# Mutating a nanobody against a Streptomyces EthD domain-containing protein

Target, an EthD domain-containing protein from Streptomyces: MSEGDLVGESLYVRFQGTRRSPRGHFPGIFALANGLAREGRLSAEQYRFWRAGNDWYDAHYTNPSHVDPTVYDRDLNPGAVAWFKTSAVRLIERVDGYLELLAAHDVDCERVESTDPGKIIYEDDEQVVVVPWQSDSPRGMVRQPNGPEETPPA

Starting nanobody, numbered sequentially along its chain: QVQLQESGGGLVQAGGSLRLSCAASGSSISLYNMGWYRQAPGKQRELVAHSTGSGNTKYADSVKGRFTISRDNAKNTVYLQMNSLKPEDTAVYYCNANEGFIWDPGDIYWGQGTQVTVSS

A model of the two together, with the target as the first chain:
């Protein structure tokens, strides 16, 4: 057993909506929050939070497109989406304010974890961008407790 | 959807200056992180300059001190002031808008590009 085997599988996390977009994927938490801003739905206080939060991430998060402008090209990398590494604690913990913002507008957003979310096309210390395996769902998905199944069956 | 139209490119001698403009329509640039990219023939498109909604900027090392990105929210326009131009700056320059993090295909909006040619 090598030291590489002891490092083991990385666990990745993505915060995303519970409804597919017209493009067929679940939008990420930042896309959802940005959508509220575009629709003019944020109060003045919520707008200040949203603007400051996005600016903080921009200062502390490497935008993959600044490294590889083709990473989200729809023809080369169809369905590409980003996941945080679970080791990126400071980036993940800042998500809480965005979850509160979305909840204030009745926008569902769930934490999804996976050890194999897709084909990695970009990676740095804190994140990966993947093309999902087959277009349906990530492999190795860790089930979220009582998420979409909280609605009782008829 | 935001639509982006670049202008201001052209032929200039080395050491000269140009100012590129990117007029936006359909949405306010204040909702986006804005950037300029360039692509020379046979090369990959590369970041030149980036501006957040709050005014934080970043530049490629090759252009620091020579290029300046700026915004005019009243005109819904982003500029790239290019000084001390070199033949190596010859490329098509593209304006770009994105919504902070890029989580999905199609969250990035591009203009059609404007040619900059720097003669020696």
């Amino acid at each position: 057993m090598s030291e590489g085997d002891l490092v083991g599988e990385s666990l990745y996390v993505r915060f995303q909506g519970t409804r597919r977009s017209p493009r067929g994927h679940f939008p990420g938490i930042f896309a959802l929050a940005n959508g509220l801003a575009r629709e003019g739905r944020l109060s003045a206080e919520q707008y200040r939070f949203w603007r400051a939060g996005n600016d903080w991430y921009d200062a502390h998060y490497t935008n993959p497109s600044h490294v590889d402008p083709t990473v989200y090209d729809r023809d080369l990398n169809p369905g590409a989406v980003a996941w945080f590494k679970t080791s990126a604690v400071r980036l993940i913990e800042r998500v809480d304010g965005y979850l509160e913002l979305l909840a204030a507008h009745d926008v569902d957003c769930e934490r999804v974890e996976s050890t194999d979310p897709g084909k990695i096309i970009y990676e740095d210390d804190e994140q990966v961008v993947v093309v999902p395996w087959q277009s349906d769902s990530p492999r190795g998905m860790v089930r979220q407790p009582n998420g979409p199944e909280e609605t009782p069956p008829a | 959807q935001v639509q982006l139209q670049e202008s201001g490119g052209g032929l200039v001698q080395a050491g000269g200056s140009l100012r590129l403009s990117c007029a936006a329509s359909g949405s306010s640039i204040s909702l986006y992180n804005m950037g300029w990219y360039r692509q020379a023939p046979g090369k990959q498109r590369e970041l030149v300059a980036h501006s957040t909604g709050s005014g934080n900027t970043k530049y490629a090392d090759s252009v620091k001190g020579r290029f300046t990105i700026s915004r005019d929210n009243a005109k819904n326009t982003v500029y790239l002031q290019m000084n001390s131009l070199k033949p190596e700056d010859t490329a098509v320059y593209y304006c770009n808008a994105n919504e902070g993090f890029i989580w999905d295909p199609g969250d990035i909006y591009w203009g059609q590009g404007t040619q900059v040619t720097v003669s020696s």

All structures and binding outcomes here are computed predictions, and none has been measured.

## 1. S30L

What does S30L do in the binder's CDR1? Predicted binding is essentially unchanged, so the starting design remains the running best. The serine's backbone hydrogen-bonds to target Arg51, whereas leucine only grazes target Tyr47 and Arg51, suggesting that the bond is dispensable.

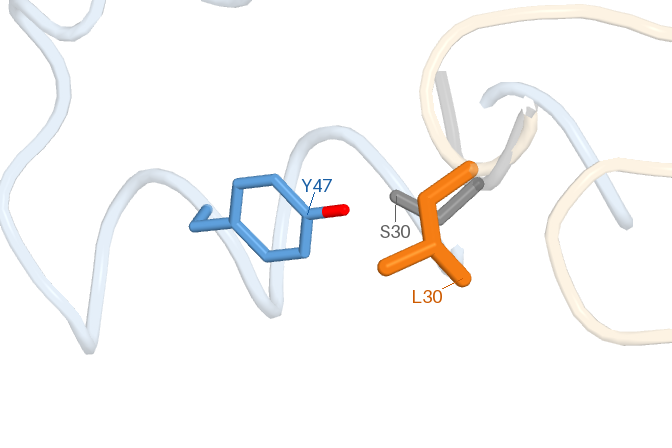
S30L beside target Tyr47, with the old side chain gray, the new one orange and target residues blue. These views use one predicted model apiece and draw its polar contacts as dashes; the discussion ignores those that don't recur across predictions.

## 2. T52Y

How does T52Y fare in CDR2? It ranks about the same and is not kept. Threonine and tyrosine both rest against target Asp58, and the larger ring finds no additional partner.

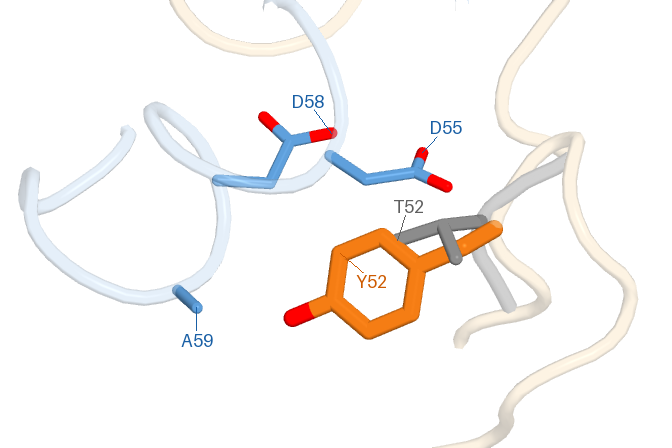
T52Y with target Asp55, Asp58 and Ala59.

## 3. T52H+P105Y+I108T

What about T52H+P105Y+I108T, spanning CDR2 and CDR3? This mutant is predicted to bind more weakly and is dropped. Beforehand, binder Thr52 meets target Asp58, the proline meets target Arg23 and Gly79, and the isoleucine meets target Tyr72. The mutant cannot be placed reliably, so its contacts offer no explanation.

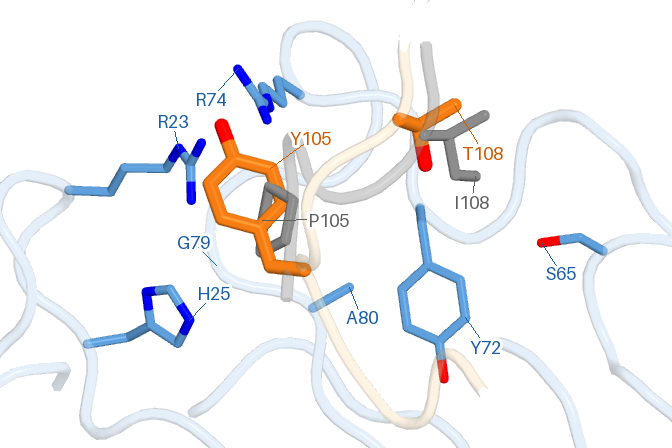
P105Y+I108T with target Arg23, Tyr72 and Gly79.

## 4. N33G

What happens when N33G removes a CDR1 side chain? Predicted binding holds level, and the running best stays. The asparagine only brushes target Arg51 and Asp58, so glycine, with no lasting contact, apparently gives up little.

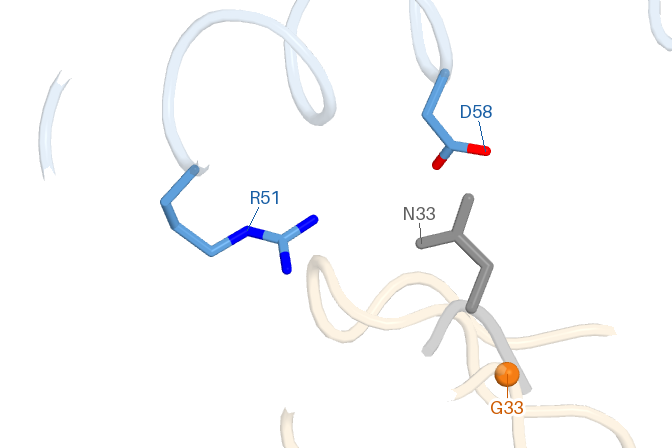
N33G with target Arg51 and Asp58.

## 5. S30V+S54T+D104Q

Where does S30V+S54T+D104Q, one mutation in each CDR, rank? It ranks worse and is discarded. The original serines hydrogen-bond to target Arg51 and Asp55, and the aspartate forms a salt bridge with target Arg14. Glutamine lacks that charge, but the mutant's pose is too uncertain to reveal a cause.

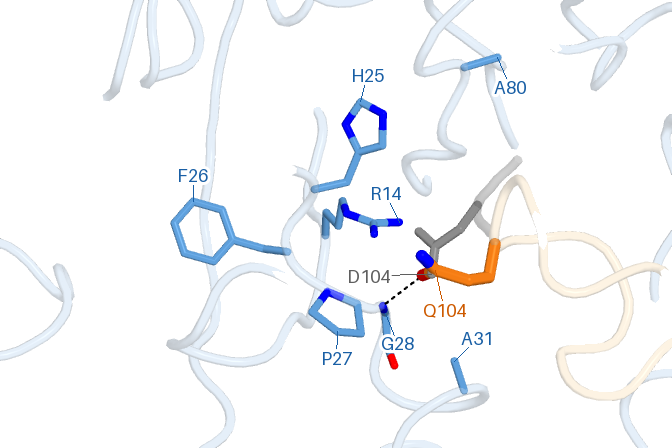
D104Q with target Arg14, His25 and Pro27.

## 6. F101L+D104S

What follows when F101L+D104S shrinks two CDR3 residues? The ranking hardly moves, and neither mutation is kept. Leucine loses the ring's contact with target Phe30 but retains target Tyr57 and Tyr61, adding a backbone hydrogen bond to the latter. Serine gives up the salt bridge to target Arg14, while binder Trp103 trades target Phe30, Ala82 and Phe84 for Asn63 and Tyr72. Gains and losses may cancel.

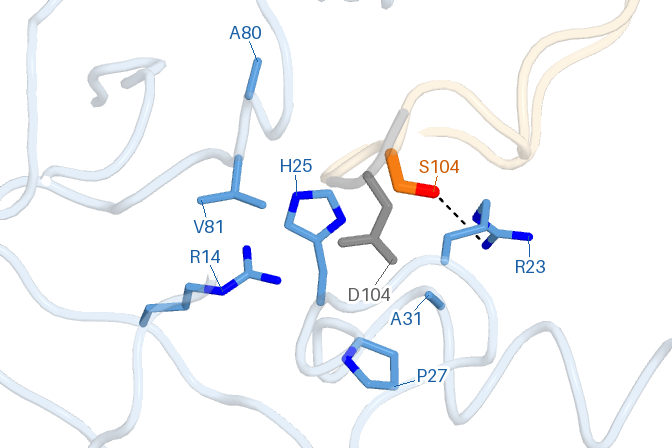
D104S with target Arg14, His25 and Pro27.

## 7. E99R+F101W

How does CDR3 respond to E99R+F101W? Predicted binding is reduced, so the starting design stands. Tryptophan keeps phenylalanine's aromatic partners, but arginine replaces a salt bridge to target Arg38 with a positive charge beside it. Repulsion is a plausible cause, though neither mutation is tested alone.

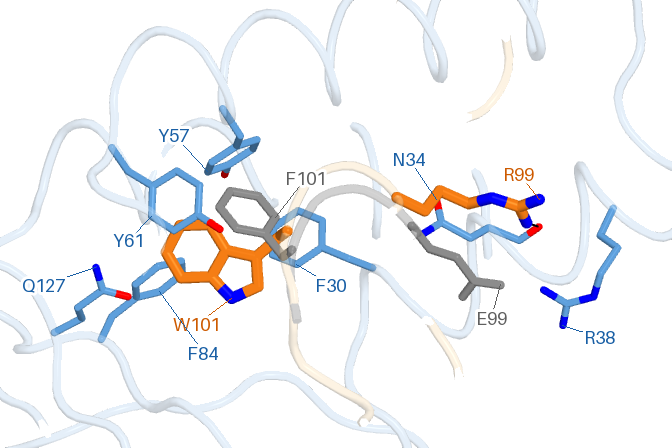
E99R+F101W with target Phe30, Asn34, Arg38, Tyr57 and Tyr61.

## 8. W103T+P105M

And W103T+P105M, further along CDR3? This mutant is predicted to bind far more tightly and becomes the running best. Threonine keeps tryptophan's contacts with target Phe30 and Ala82, and its backbone now hydrogen-bonds to target Arg14 and the backbone of Ala82. Methionine loses proline's bond to target Arg23 but spreads across target Tyr72, Arg74, Pro78 and Gly79, pairing backbones with Ala80.

Removing a bulky ring may let the loop approach the target's strand, and replacing proline frees a backbone NH for bonding. The two mutations share the credit.

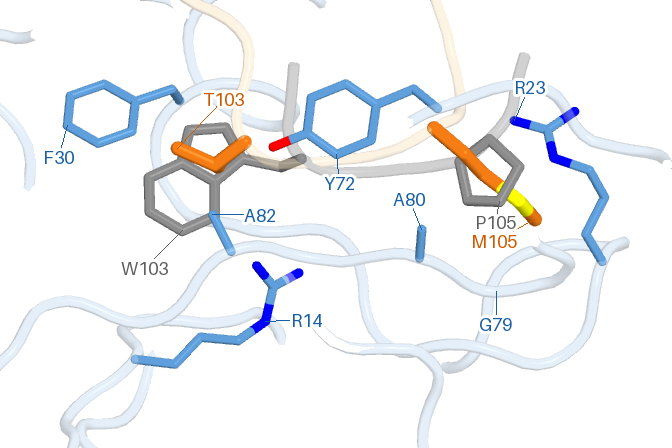
W103T+P105M with target Arg14, Phe30, Tyr72, Ala80 and Ala82.

## 9. G53N+I102L

What does G53N+I102L do across CDR2 and CDR3? It is predicted to impair binding and is set aside. Asparagine hydrogen-bonds to target Arg51, which glycine only skims. Leucine leaves isoleucine's partner, target Tyr72, for Phe30, Ala82 and Phe84, and binder Thr103 loses its bond to target Arg14. This rearrangement may cost more than the new contacts return.

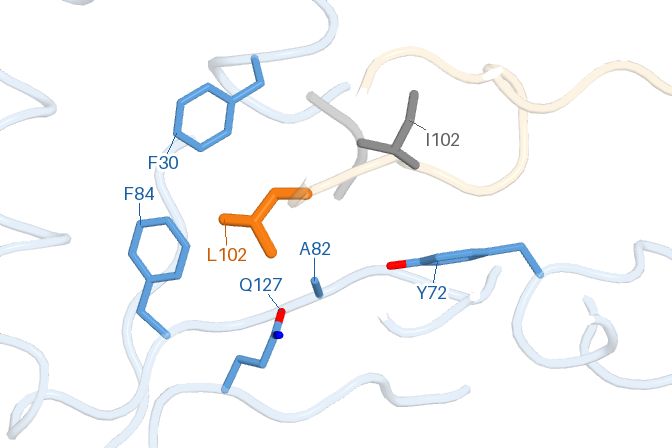
I102L with target Phe30, Tyr72, Ala82 and Phe84.

## 10. D104G

What about D104G alone in CDR3? It ranks worse, leaving the running best in place. Aspartate's salt bridge to target Arg14 and hydrogen bond to target Gly28 give way to faint contacts, and binder Ile102 slips off target Tyr72. Either the lost bonds or the altered loop could be responsible in this setting.

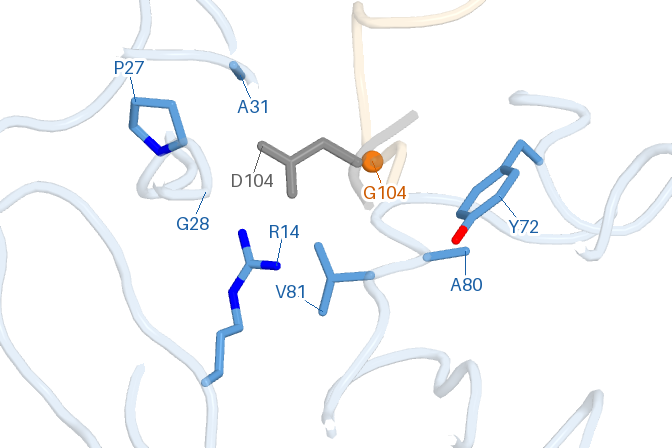
D104G with target Arg14, Gly28 and Tyr72.

## 11. E99M

How does E99M fare in CDR3? Predicted binding is improved, and the mutation is carried forward. Methionine gives up glutamate's salt bridge to target Arg38 yet still lies against target Asn34 and Arg38. It also reaches target Trp50, with backbone hydrogen bonds to Arg51 and Asn54. This helical surface seems to suit a flexible nonpolar chain better than a charge.

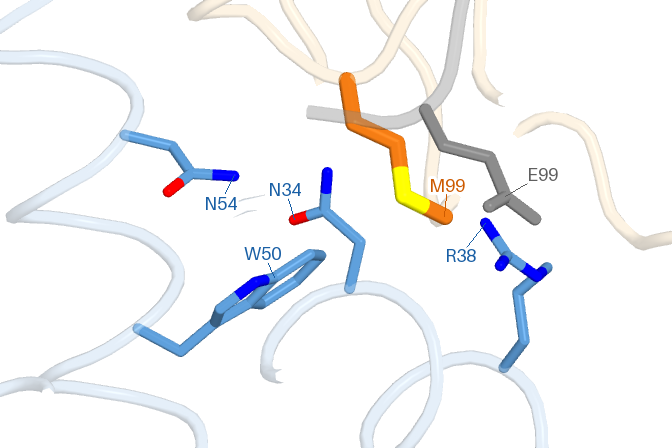
E99M with target Asn34, Arg38, Trp50 and Asn54.

## 12. I102R

What happens when I102R puts a charge in CDR3? The mutant is predicted to bind more weakly and is not kept. Isoleucine sits against target Tyr72 and hydrogen-bonds through its backbone to target Tyr61 and Tyr72, whereas arginine scarcely reaches Tyr72. A compact, branched side chain probably seats this stretch better.

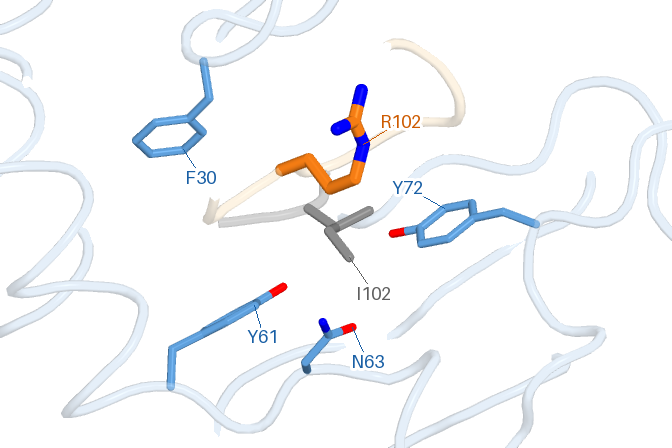
I102R with target Tyr61 and Tyr72.

## 13. I102V+G106D

Where does the CDR3 pair I102V+G106D land? It ranks about level with the running best, which stays. Valine, branched like isoleucine, keeps the packing against target Tyr72 and the bond to target Tyr61. Aspartate adds salt bridges to target Arg23 and Arg74 where glycine makes little contact, yet the pair brings no net gain.

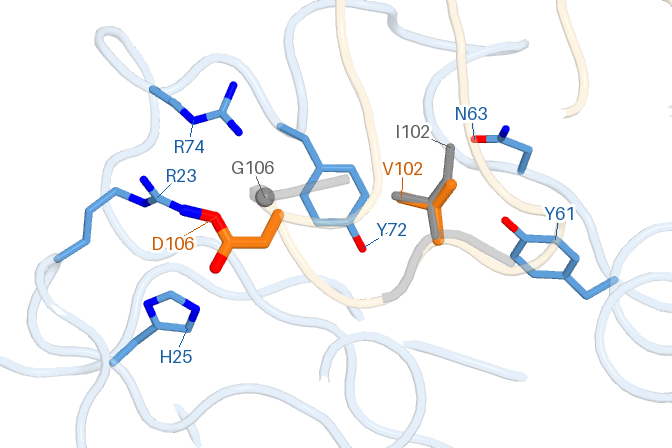
I102V+G106D with target Arg23, Tyr61, Tyr72 and Arg74.

## 14. G100R+I108V

What comes of G100R+I108V, also in CDR3? Predicted binding is sharply reduced, and both mutations are dropped. Where glycine sits lightly, arginine forms a salt bridge with target Asp58 and presses against target Tyr61 and Asn63. However, valine loses isoleucine's hold on target Tyr72, binder Met99 loses its bond to target Arg51, and binder Phe101 leaves target Phe84. Crowding by arginine, the shorter valine, or both may be responsible.

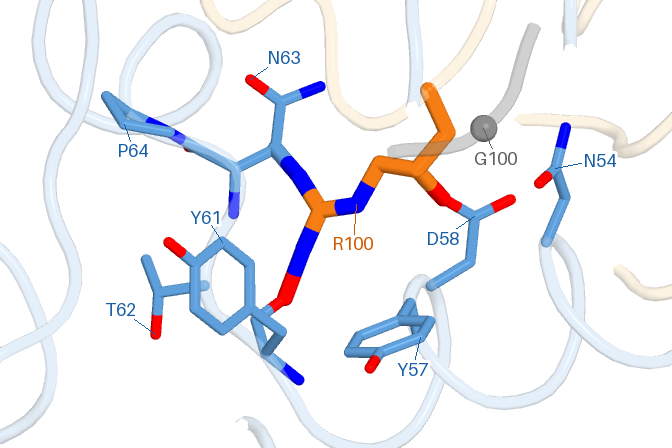
G100R with target Asp58, Tyr61 and Asn63.

## 15. G53A+F101I+D104G

How does G53A+F101I+D104G, in CDR2 and CDR3, compare? It is predicted to improve binding and becomes the running best. Alanine adds only a faint touch on target Arg51, and isoleucine keeps phenylalanine's partners, target Phe30, Tyr57, Tyr61 and Phe84. Glycine again forfeits the salt bridge to target Arg14, while binder Tyr37 regains target Pro69.

Since D104G alone ranks worse in an earlier background, its effect may depend on its neighbours. The contacts do not clearly explain the gain.

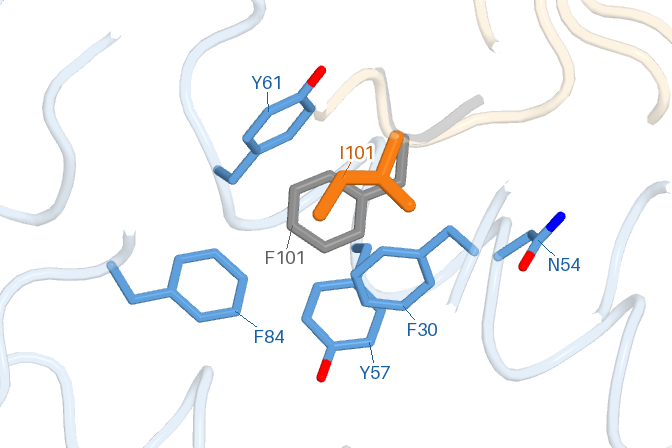
F101I with target Phe30, Tyr57, Tyr61 and Phe84.

## 16. G100N+D107Y+I108V

What does G100N+D107Y+I108V do in CDR3? It ranks far worse and is discarded. Asparagine gains a hydrogen bond to target Asn54, but tyrosine loses aspartate's bond to the backbone of target Ala31, and valine only grazes target Tyr72. The pose shifts, and binder Ile101 leaves target Tyr57 and Phe84. Both mutants that replace binder Gly100 also carry I108V, so these effects cannot be separated.

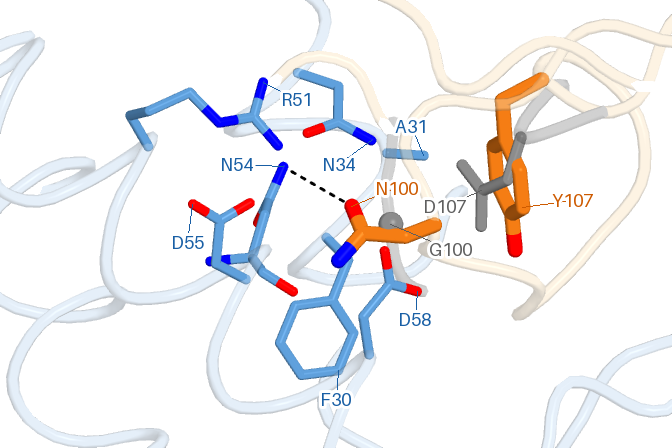
G100N+D107Y with target Ala31, Asn54 and Asp58.

## What the target wants from a binder

The overall best design carries G53A+E99M+F101I+W103T+D104G+P105M. It is predicted to bind far more tightly than the start, with a confidently modelled interface.

Its sequence: QVQLQESGGGLVQAGGSLRLSCAASGSSISLYNMGWYRQAPGKQRELVAHSTASGNTKYADSVKGRFTISRDNAKNTVYLQMNSLKPEDTAVYYCNANMGIITGMGDIYWGQGTQVTVSS

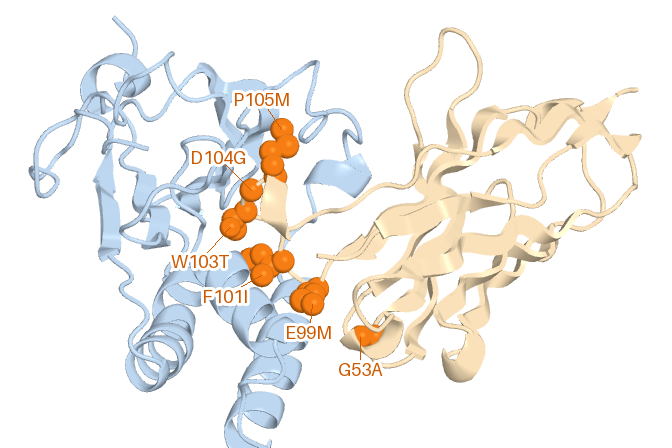
The final complex, with the target pale blue, the binder pale orange and side chains that differ from the start as orange spheres.

The predictions favor an interface carried mainly by CDR3, through nonpolar packing and backbone hydrogen bonds. In the binder, flexible Met99 suits the helices around target Trp50, and hydrophobic Ile101 fits the target's aromatic cluster. Binder position 102 favors a β-branched residue against target Tyr72. The binder's small Thr103 and long Met105 together fit the strand and loop around target Ala82. Binder Leu31 and framework contacts with target His66 and Pro69 lend support.

The predictions argue against arginine at binder position 102 and, less certainly, at 99 beside target Arg38. They also favor keeping binder Gly100, Asp107 and Ile108, though that evidence comes from combined mutations. Added salt bridges bring no net predicted gain in these mutants, so avoid pursuing them at the expense of the loop's close fit.